# Fitting an antibody to a glutaredoxin domain and its tail

How does an antibody hold a surface where greasy side chains sit among acidic ones, and where much of the site is loop? The target here, a glutaredoxin domain-containing protein, poses that problem across a helix end, a stretch of strand and its C-terminal tail. Covering its hydrocarbon can help, but stripping water from its carboxylates and backbone costs energy unless the binder supplies new partners.

Target sequence: MKAVVYSKDACPFCVKAINLLNEKNADIEIIKIGVDISKEDMVARIQEQAGVEVQTVPQIFLDEVYIGGFTDLDAYFDKEGALSIDLSDMTL

Starting antibody Fv: VH: QVQLVQSGAEVKKPGSSVKVSCKASGYTFTLFLIHWVRQAPGQGLEWIGVINPRDGKPAYNQKFKGRATITADKSTSTAYMELSSLRSEDTAVYYCARTPAIKPSGNRLMNVWGQGTLVTVSS VL: QIQLTQSPSSLSASVGDRVTITCSASSSVDYIYWYQQKPGKAPKAWIYKTSKLKSGVPSRFSGSGSGTDYTLTISSLQPEDFATYYCQQYYSGSFTFGGGTKVEIK

Structure prediction before any mutation:
């Protein structure tokens, strides 16, 4: 599983996200704001790739699928179906 | 390299069933829904249904409910579509395709398609 | 279930022409997705979320619209653009395709 994490220094949720991904044995690519990319360019890139406007880090992709921030990543791993689309609801 | 590889062409008689497979590789199978879409000769695309491989729950186009059965096997990263009570109008190329299965994604693009499986129904 | 009506069903055009294809929904949808299909091949993802070009799609393509009325426009038609284009929506628990618009050589 390949992960891309938009991150910055002094970011506790970024550390939590990276630690969780390491526990899951993910292949992690870290993109640092202010080093690898500007915040403005991160916002534009995520809007292009996922169609959402986000201003914060961490922002996480798994196998090119936009997951969200740390809370969304934790929900993906912690509860089966919590973040996953439930087709039985008939509202995809 | 992300890909969906489908089973080979089939020739069937009316009243029989067909089961088409779609093997996923190069990505985490449970991150994507698998759709089934068919195209009759010279016709447009018709959505049959979808499955979330994570929980094994399908959803169907009402037209195919009762005849189509969509399943997934996480251990082999393979989705299946079975169509029963075949008629000549079921002659088509059957495709599998994926969309993100994760709520925050917001994207419902079928960004990877299988190569298609021709199913011919004739007497 | 939401129906998508594409117009025209086919058109003939010359290289360099501006081409506009419409996709009308029977009720309001959030987004339209577009696919390009060439004969004998699976459809290719082309435009997502109404107006966003898939990576590798030429900038001469654009998508627009809201509510029930959506368009795909090719500003200057090229030889490789002759294909059938399908719109697709997802809303209220189902996926629906338009009937397709075939773009042919004049």
């Amino acid at each position: 599983m390949k992960a891309v994490v938009y991150s910055k220094d002094a970011c506790p949720f970024c550390v939590k996200a990276i630690n969780l991904l390491n526990e899951k044995n993910a292949d992690i690519e870290i993109i640092k704001i202010g080093v690898d990319i500007s915040k403005e360019d991160m916002v534009a890139r995520i809007q292009e790739q996922a169609g959402v406007e986000v201003q914060t880090v961490p922002q996480i992709f798994l196998d090119e699928v936009y997951i969200g921030g740390f809370t969304d990543l934790d929900a993906y791993f912690d509860k089966e179906g919590a973040l996953s689309i439930d087709l039985s609801d008939m509202t995809l | 390299q992300v890909q969906l590889v489908q089973s080979g062409a089939e020739v069937k008689k009316p009243g029989s069933s067909v089961k088409v497979s779609c093997k996923a590789s190069g990505y985490t199978f449970t991150l994507f829904l698998i759709h089934w879409v068919r195209q009759a000769p010279g016709q447009g695309l018709e959505w049959i249904g979808v499955i979330n491989p994570r929980d094994g729950k399908p959803a169907y186009n009402q037209k195919f409910k009762g005849r189509a059965t969509i399943t997934a096997d996480k251990s082999t990263s393979t989705a299946y579509m079975e169509l029963s009570s075949l008629r000549s109008e079921d002659t088509a190329v059957y495709y599998c395709a994926r969309t993100p299965a994760i709520k925050p994604s917001g994207n419902r693009l079928m960004n990877v398609w299988g190569q298609g499986t021709l199913v011919t129904v004739s007497s | 279930q939401i129906q998508l009506t594409q117009s025209p069903s086919s058109l003939s055009a010359s290289v360099g022409d501006r081409v506009t294809i419409t996709c009308s929904a029977s009720s309001s949808v959030d987004y339209i997705y577009w696919y390009q299909q060439k004969p004998g091949k699976a459809p290719k993802a082309w435009i997502y979320k109404t107006s966003k070009l898939k990576s590798g799609v030429p900038s001469r393509f654009s998508g627009s619209g809201s509510g029930t009325d959506y368009t795909l426009t090719i500003s200057s038609l090229q030889p490789e653009d002759f294909a059938t284009y399908y719109c697709q929506q997802y809303y209220s628990g189902s996926f629906t395709f338009g009937g397709g618009t075939k773009v042919e050589i004049k």

All structures and outcomes here come from calculations on the interface, with nothing measured in an experiment. Numbering runs sequentially along each chain. Antibody residues are labelled heavy or light, and all others belong to the target. Each variant is compared with the parent, meaning the best design so far.

## The heavy-chain loops along the tail

Heavy Ala59Tyr gives a predicted loss. The alanine, in CDR-H2, only grazes the target's Leu87. With tyrosine the complex cannot be modelled reliably, so crowding by the larger ring is only a possible explanation.

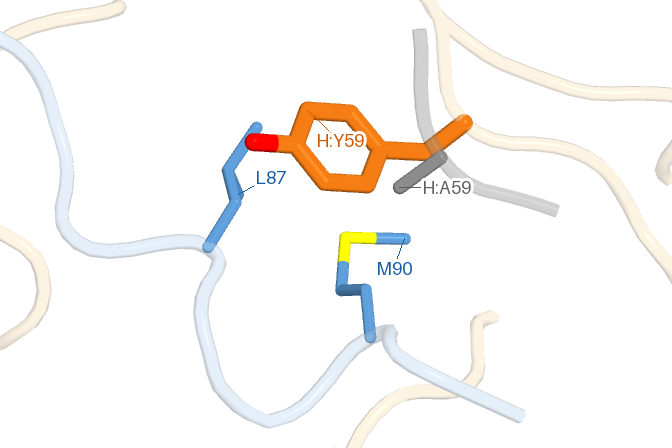
Heavy Ala59Tyr near Leu87 and Met90, with the old side chain gray, the new one orange and target residues blue. These views use one predicted model apiece and draw its polar contacts as dashes; the text follows the consensus of the predictions, so the two can differ.

Heavy Asn52Asp with heavy Ser105Arg produces a large predicted loss. The asparagine hydrogen-bonds to Ser84 and the Ile85 backbone and rests against Leu87, while the serine brushes Ala50, Val65 and Tyr66. The variant has no dependable binding geometry. Aspartate removes a hydrogen-bond donor and adds negative charge near an acidic tail, but the bulky arginine could also be responsible.

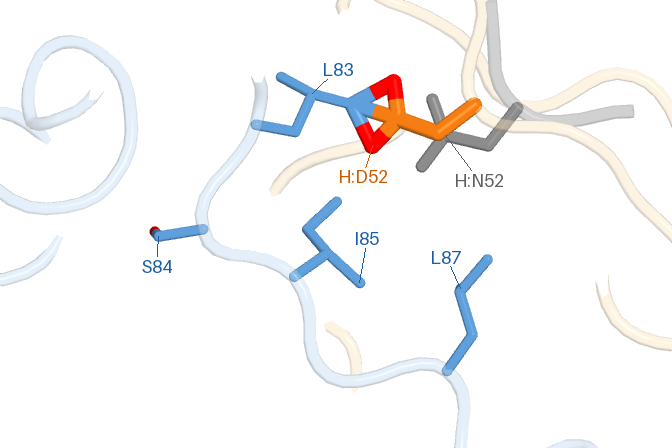
Heavy Asn52Asp beside the target's Leu83, Ser84, Ile85 and Leu87.

Combining heavy Leu33Phe and heavy Pro100Ser also brings a large predicted loss. In the parent, the leucine lightly meets Ile85 and Leu87, and the proline lies against Val65. The new contacts are uncertain. Phenylalanine may crowd the tail, or serine may leave CDR-H3 too flexible.

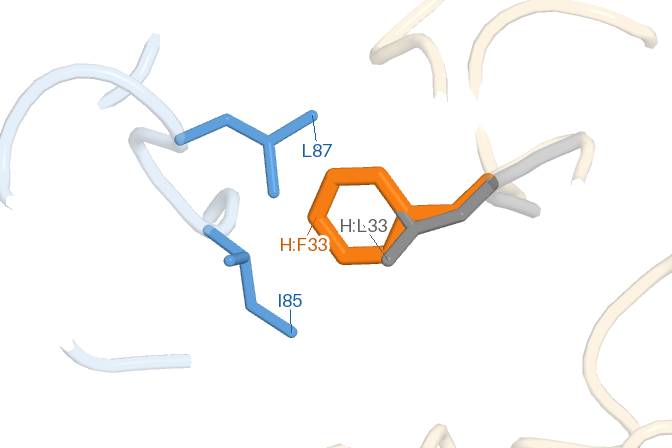
Heavy Leu33Phe, laid onto the parent's pose, near the target's Ile85 and Leu87.

Heavy Asn52Asp returns alongside heavy Pro104His, and the result is a predicted loss. The proline normally contacts Leu83, and the variant cannot be placed with confidence. Two losses involving the same aspartate suggest that the amide matters, although neither isolates it.

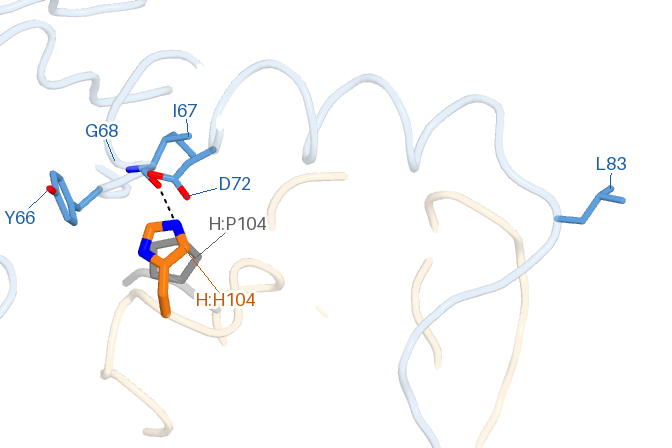
Heavy Pro104His near the target's Tyr66, Ile67 and Leu83.

## The light chain at the helix end

Light Lys49Leu together with light Phe95Trp yields a predicted gain, and both carry forward. In CDR-L2, the lysine's hydrogen bond to the Ala50 backbone gives way to leucine packing against Gly51, whose lack of a side chain allows a close approach. Neither aromatic residue at light position 95 keeps steady contact with the target.

Elsewhere, heavy Gly106 forms a backbone hydrogen bond with Ala50, heavy Arg54 bonds to the Ala82 backbone, and light Lys52 meets Glu48. Leucine is the more obvious contributor, but an indirect effect of tryptophan remains possible.

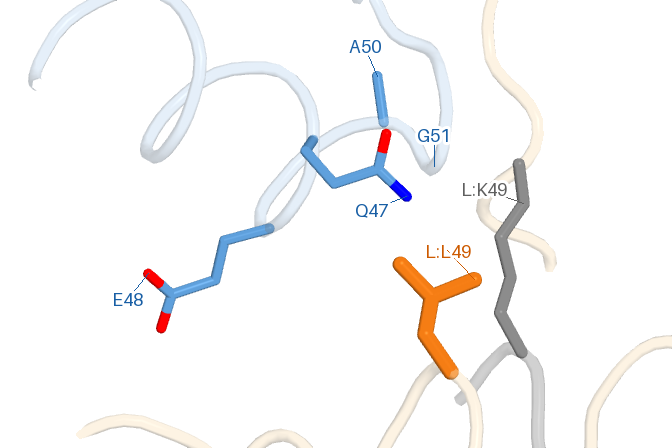
Light Lys49Leu beside the target's Glu48, Ala50 and Gly51.

Light Tyr48His adds a predicted gain and becomes part of the parent. This framework tyrosine leans on Glu48, whereas the smaller histidine only skims Glu48 and Gln49. Heavy Arg54 meanwhile trades its Ala82 bond for contact with Glu80. These contacts do not readily explain the improvement.

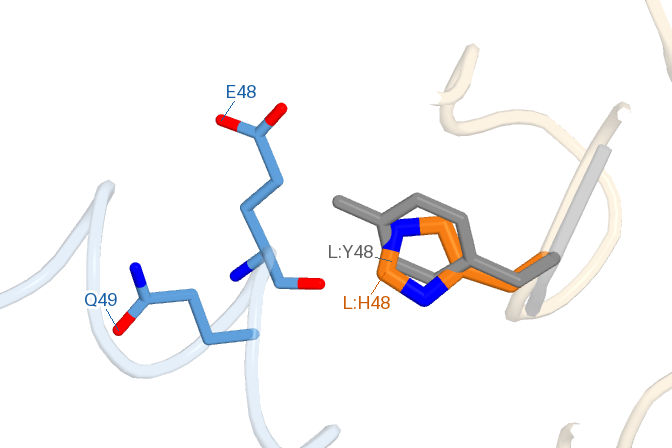
Light Tyr48His next to the target's Glu48 and Gln49.

## CDR-H3 and the loops around it

With heavy Ala101Ile and light Gly93Tyr, the predicted loss is large. The alanine pairs backbone to backbone with Ile85, and the glycine sits at the fringe of Met90 and Leu92. No trustworthy arrangement emerges for the variant. Both changes add bulk beside the tail, which may prevent the backbones from meeting.

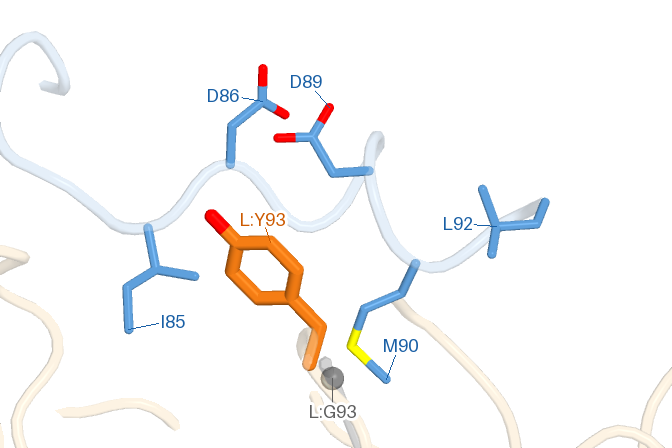
Light Gly93Tyr among the target's Ile85, Asp89, Met90 and Leu92.

Heavy Arg54Tyr plus heavy Ser105Asn is another large predicted loss. The arginine's hydrogen bond to the Tyr76 backbone is replaced by one from tyrosine to the Glu80 backbone, and the asparagine makes only glancing contact with Ala50 and Val52. Although new contacts form at Met90, heavy Ile102 loses Tyr76 and heavy Pro104 loses Ile67. That disturbance of the central packing may be the cost.

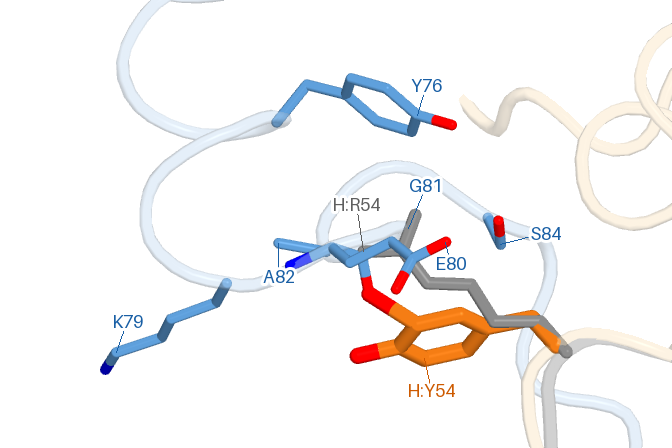
Heavy Arg54Tyr near the target's Tyr76, Glu80 and Gly81.

Heavy Ser105Asp and light Gly93Val together deliver a large predicted gain, making this the new parent. Where serine scarcely reached the target, aspartate fits against Ala50, Val65 and Tyr66 and hydrogen-bonds to the Tyr66 backbone. Valine, in CDR-L3, settles against Met90. Heavy Arg54 lets go of Glu80, and heavy Ala59 of Leu92.

A carboxylate can suit even an acidic target when it finds a backbone NH, and valine offers methionine a compact nonpolar partner. Either change, or both, could account for the gain.

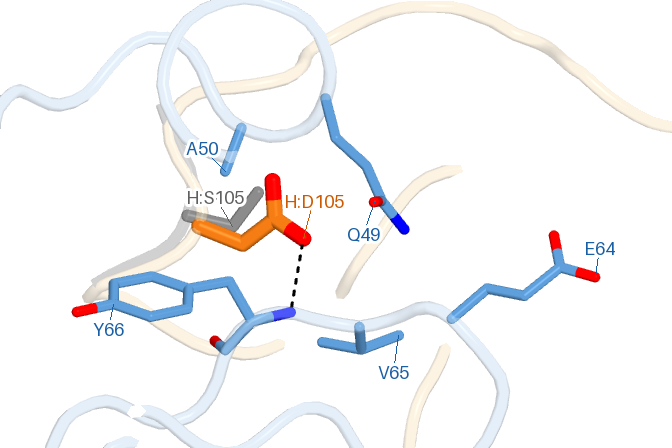
Heavy Ser105Asp beside the target's Ala50, Val65 and Tyr66.

Pairing heavy Arg54Tyr with heavy Asp105Asn leads to a predicted loss. Asparagine keeps the Tyr66 bond but gives up the packing against Ala50 and Val65. Tyrosine bonds to the Glu80 and Gly81 backbones, yet lacks the arginine's contact with Tyr76. Heavy Pro100 also leaves Val65, so the extra hydrogen bonds apparently fail to repay the lost packing.

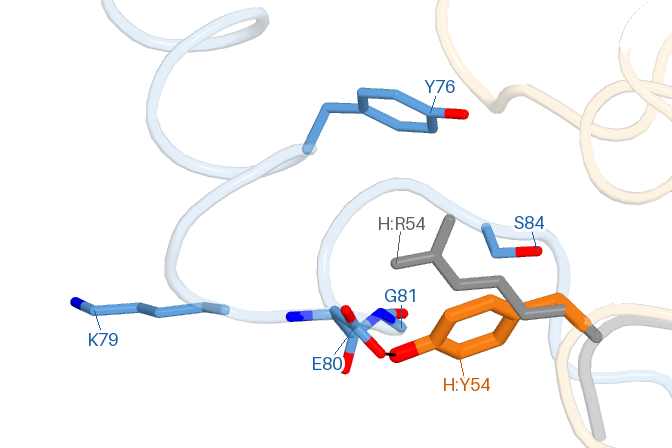
Heavy Arg54Tyr with the target's Tyr76, Glu80, Gly81 and Ser84.

Heavy Ile102Asn, on its own, causes a large predicted loss. The isoleucine nestles among Val65, Ile67, Tyr76 and Leu83, where strand, helix and tail converge. The variant's pose is unresolved, but a polar amide is probably a poor occupant of this hydrophobic cluster.

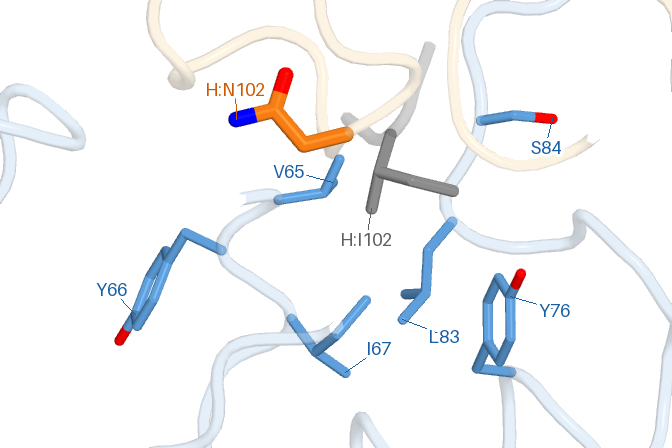
Heavy Ile102Asn amid the target's Val65, Ile67, Tyr76 and Leu83.

## The light-chain rim

Light His48Arg with light Leu49Val results in a large predicted loss. Arginine exchanges the histidine's contact with Gln49 for a salt bridge and a backbone hydrogen bond to Glu48. The shorter valine loses the leucine's hold on Glu48 and Gly51, and heavy Asn107 no longer bonds to the Gln49 backbone. A close fit around this helix end seems to count for more than the new charge pair.

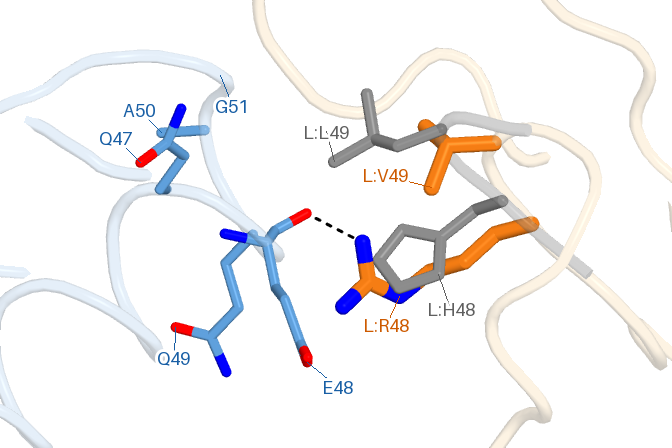
Light His48Arg and light Leu49Val near the target's Glu48, Gln49 and Gly51.

Light Ser92Tyr leaves the prediction essentially unchanged, so the parent stays. Both side chains just brush Met90, Thr91 and Leu92, suggesting that the ring finds little to cover.

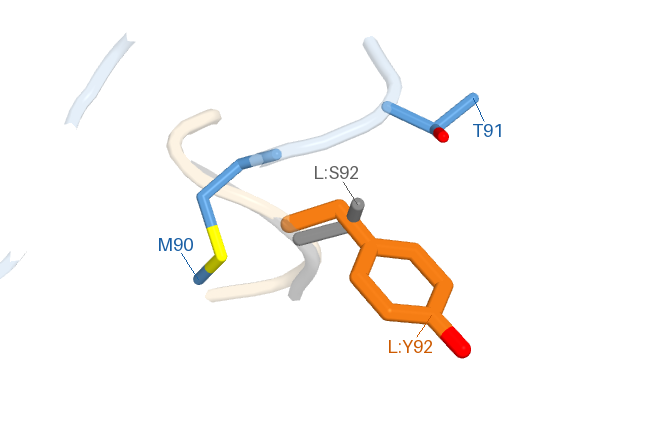
Light Ser92Tyr by the target's Met90 and Thr91.

Heavy Tyr27His with light Ser92Asp comes out about level and is not kept. Histidine sits more closely against Asp63 than tyrosine did, and aspartate adds a hydrogen bond to Thr91. Such peripheral contacts may do little more than replace water.

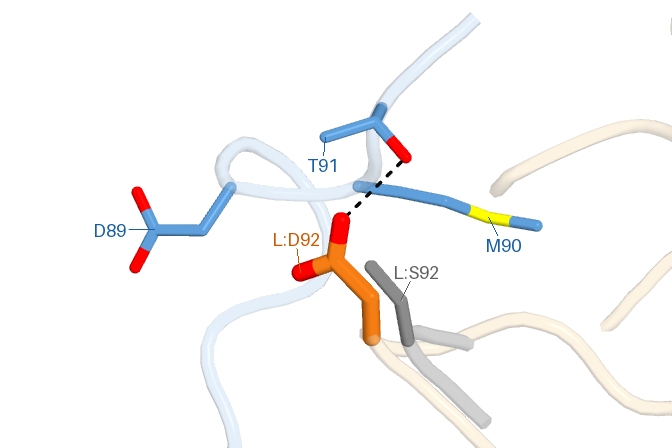
Light Ser92Asp near the target's Asp89, Met90 and Thr91.

For light Val93Met, the prediction is again neutral. Methionine keeps the Met90 contact and extends to Ile85 and Asp89, perhaps at the price of immobilizing a flexible side chain. Valine remains in the parent.

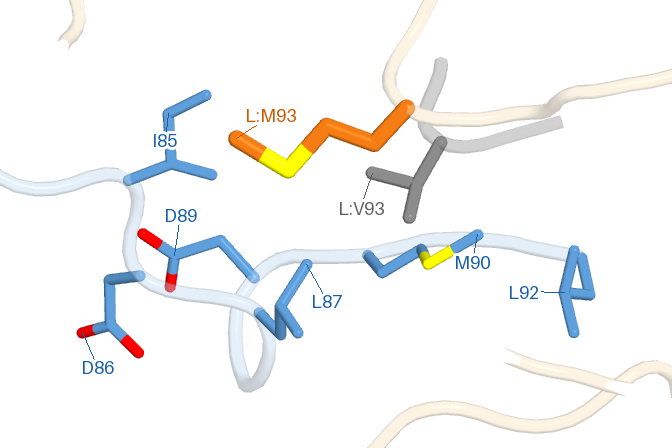
Light Val93Met among the target's Ile85, Asp89 and Met90.

## The acidic side chains and the tail's backbone

Heavy Thr28Ala and light Lys52Ala incur a large predicted loss. In CDR-H1, the backbone hydrogen bond to Asp63 survives, but the one from the threonine hydroxyl disappears. On the light chain, alanine hardly reaches Glu48, which lysine had rested against. Light Leu49 also loses Glu48, and heavy Asp105 loses Ala50. Either truncation could be to blame.

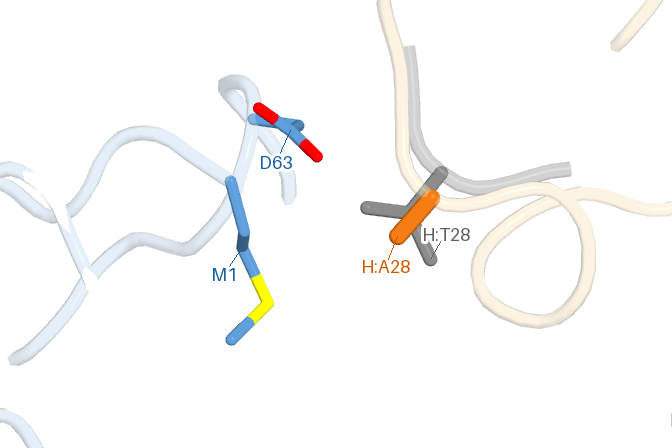
Heavy Thr28Ala beside the target's Met1 and Asp63.

Heavy Tyr27His, this time with heavy Ala101Tyr, shows a large predicted loss. The model cannot settle on a complex. Since the histidine near Asp63 was tolerated earlier, suspicion falls on the new tyrosine, whose ring may obstruct the alanine's former backbone pairing with Ile85.

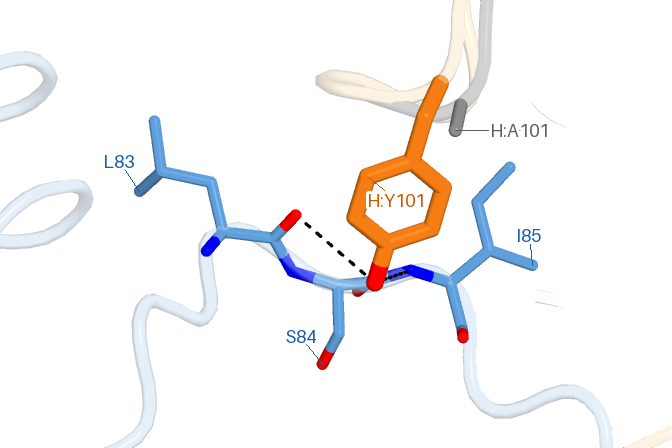
Heavy Ala101Tyr alongside the target's Leu83, Ser84 and Ile85.

Heavy Lys57Glu combined with heavy Lys103Arg gives a large predicted loss. Glutamate removes the salt bridge to Asp86 and makes only faint contact with Leu87 and Ser88. Arginine preserves the backbone bond to Leu83 but loses the lysine's packing along Leu83, Ser84 and Ile85. Both charge and shape may therefore contribute.

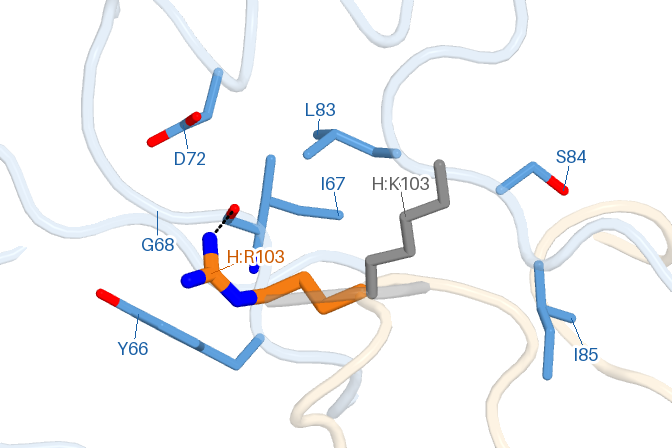
Heavy Lys103Arg near the target's Leu83, Ser84 and Ile85.

## The interface as a whole

The best design carries heavy Ser105Asp and the light-chain changes Tyr48His, Lys49Leu, Gly93Val and Phe95Trp. It shows a large predicted gain over the start, and its interface is modelled with confidence.

Final antibody Fv: VH: QVQLVQSGAEVKKPGSSVKVSCKASGYTFTLFLIHWVRQAPGQGLEWIGVINPRDGKPAYNQKFKGRATITADKSTSTAYMELSSLRSEDTAVYYCARTPAIKPDGNRLMNVWGQGTLVTVSS VL: QIQLTQSPSSLSASVGDRVTITCSASSSVDYIYWYQQKPGKAPKAWIHLTSKLKSGVPSRFSGSGSGTDYTLTISSLQPEDFATYYCQQYYSVSWTFGGGTKVEIK

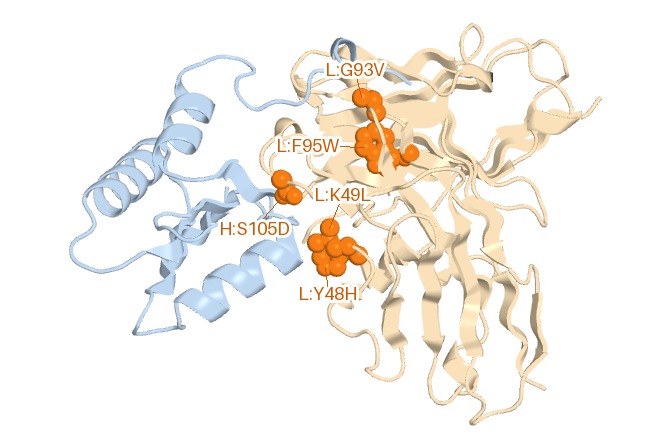
The final complex, with the target pale blue, the antibody pale orange and side chains that differ from the start as orange spheres.

The predictions favor a hydrophobic anchor at heavy Ile102, the clearest requirement from a single change. Beside it, they favor a small heavy Ala101 and an unbranched heavy Lys103, whose backbones pair with the tail, along with the prolines at heavy positions 100 and 104.

The other preferences rest mostly on paired changes. Polar groups fare best with specific partners: heavy Asp105 with the Tyr66 backbone, heavy Asn52 with Ser84 and Ile85, heavy Thr28 with Asp63, and heavy Lys57 with Asp86. Aliphatic side chains suit light Leu49 at the helix end and light Val93 against Met90, while histidine is preferred to tyrosine at light position 48.

The models argue against polarity in the central cluster, bulk at heavy positions 59 and 101, tyrosine at heavy position 54, and acids at heavy positions 52 and 57. Extra contacts at the rim bring little predicted benefit, and a new hydrogen bond or salt bridge appears a poor trade when it costs the packing around it.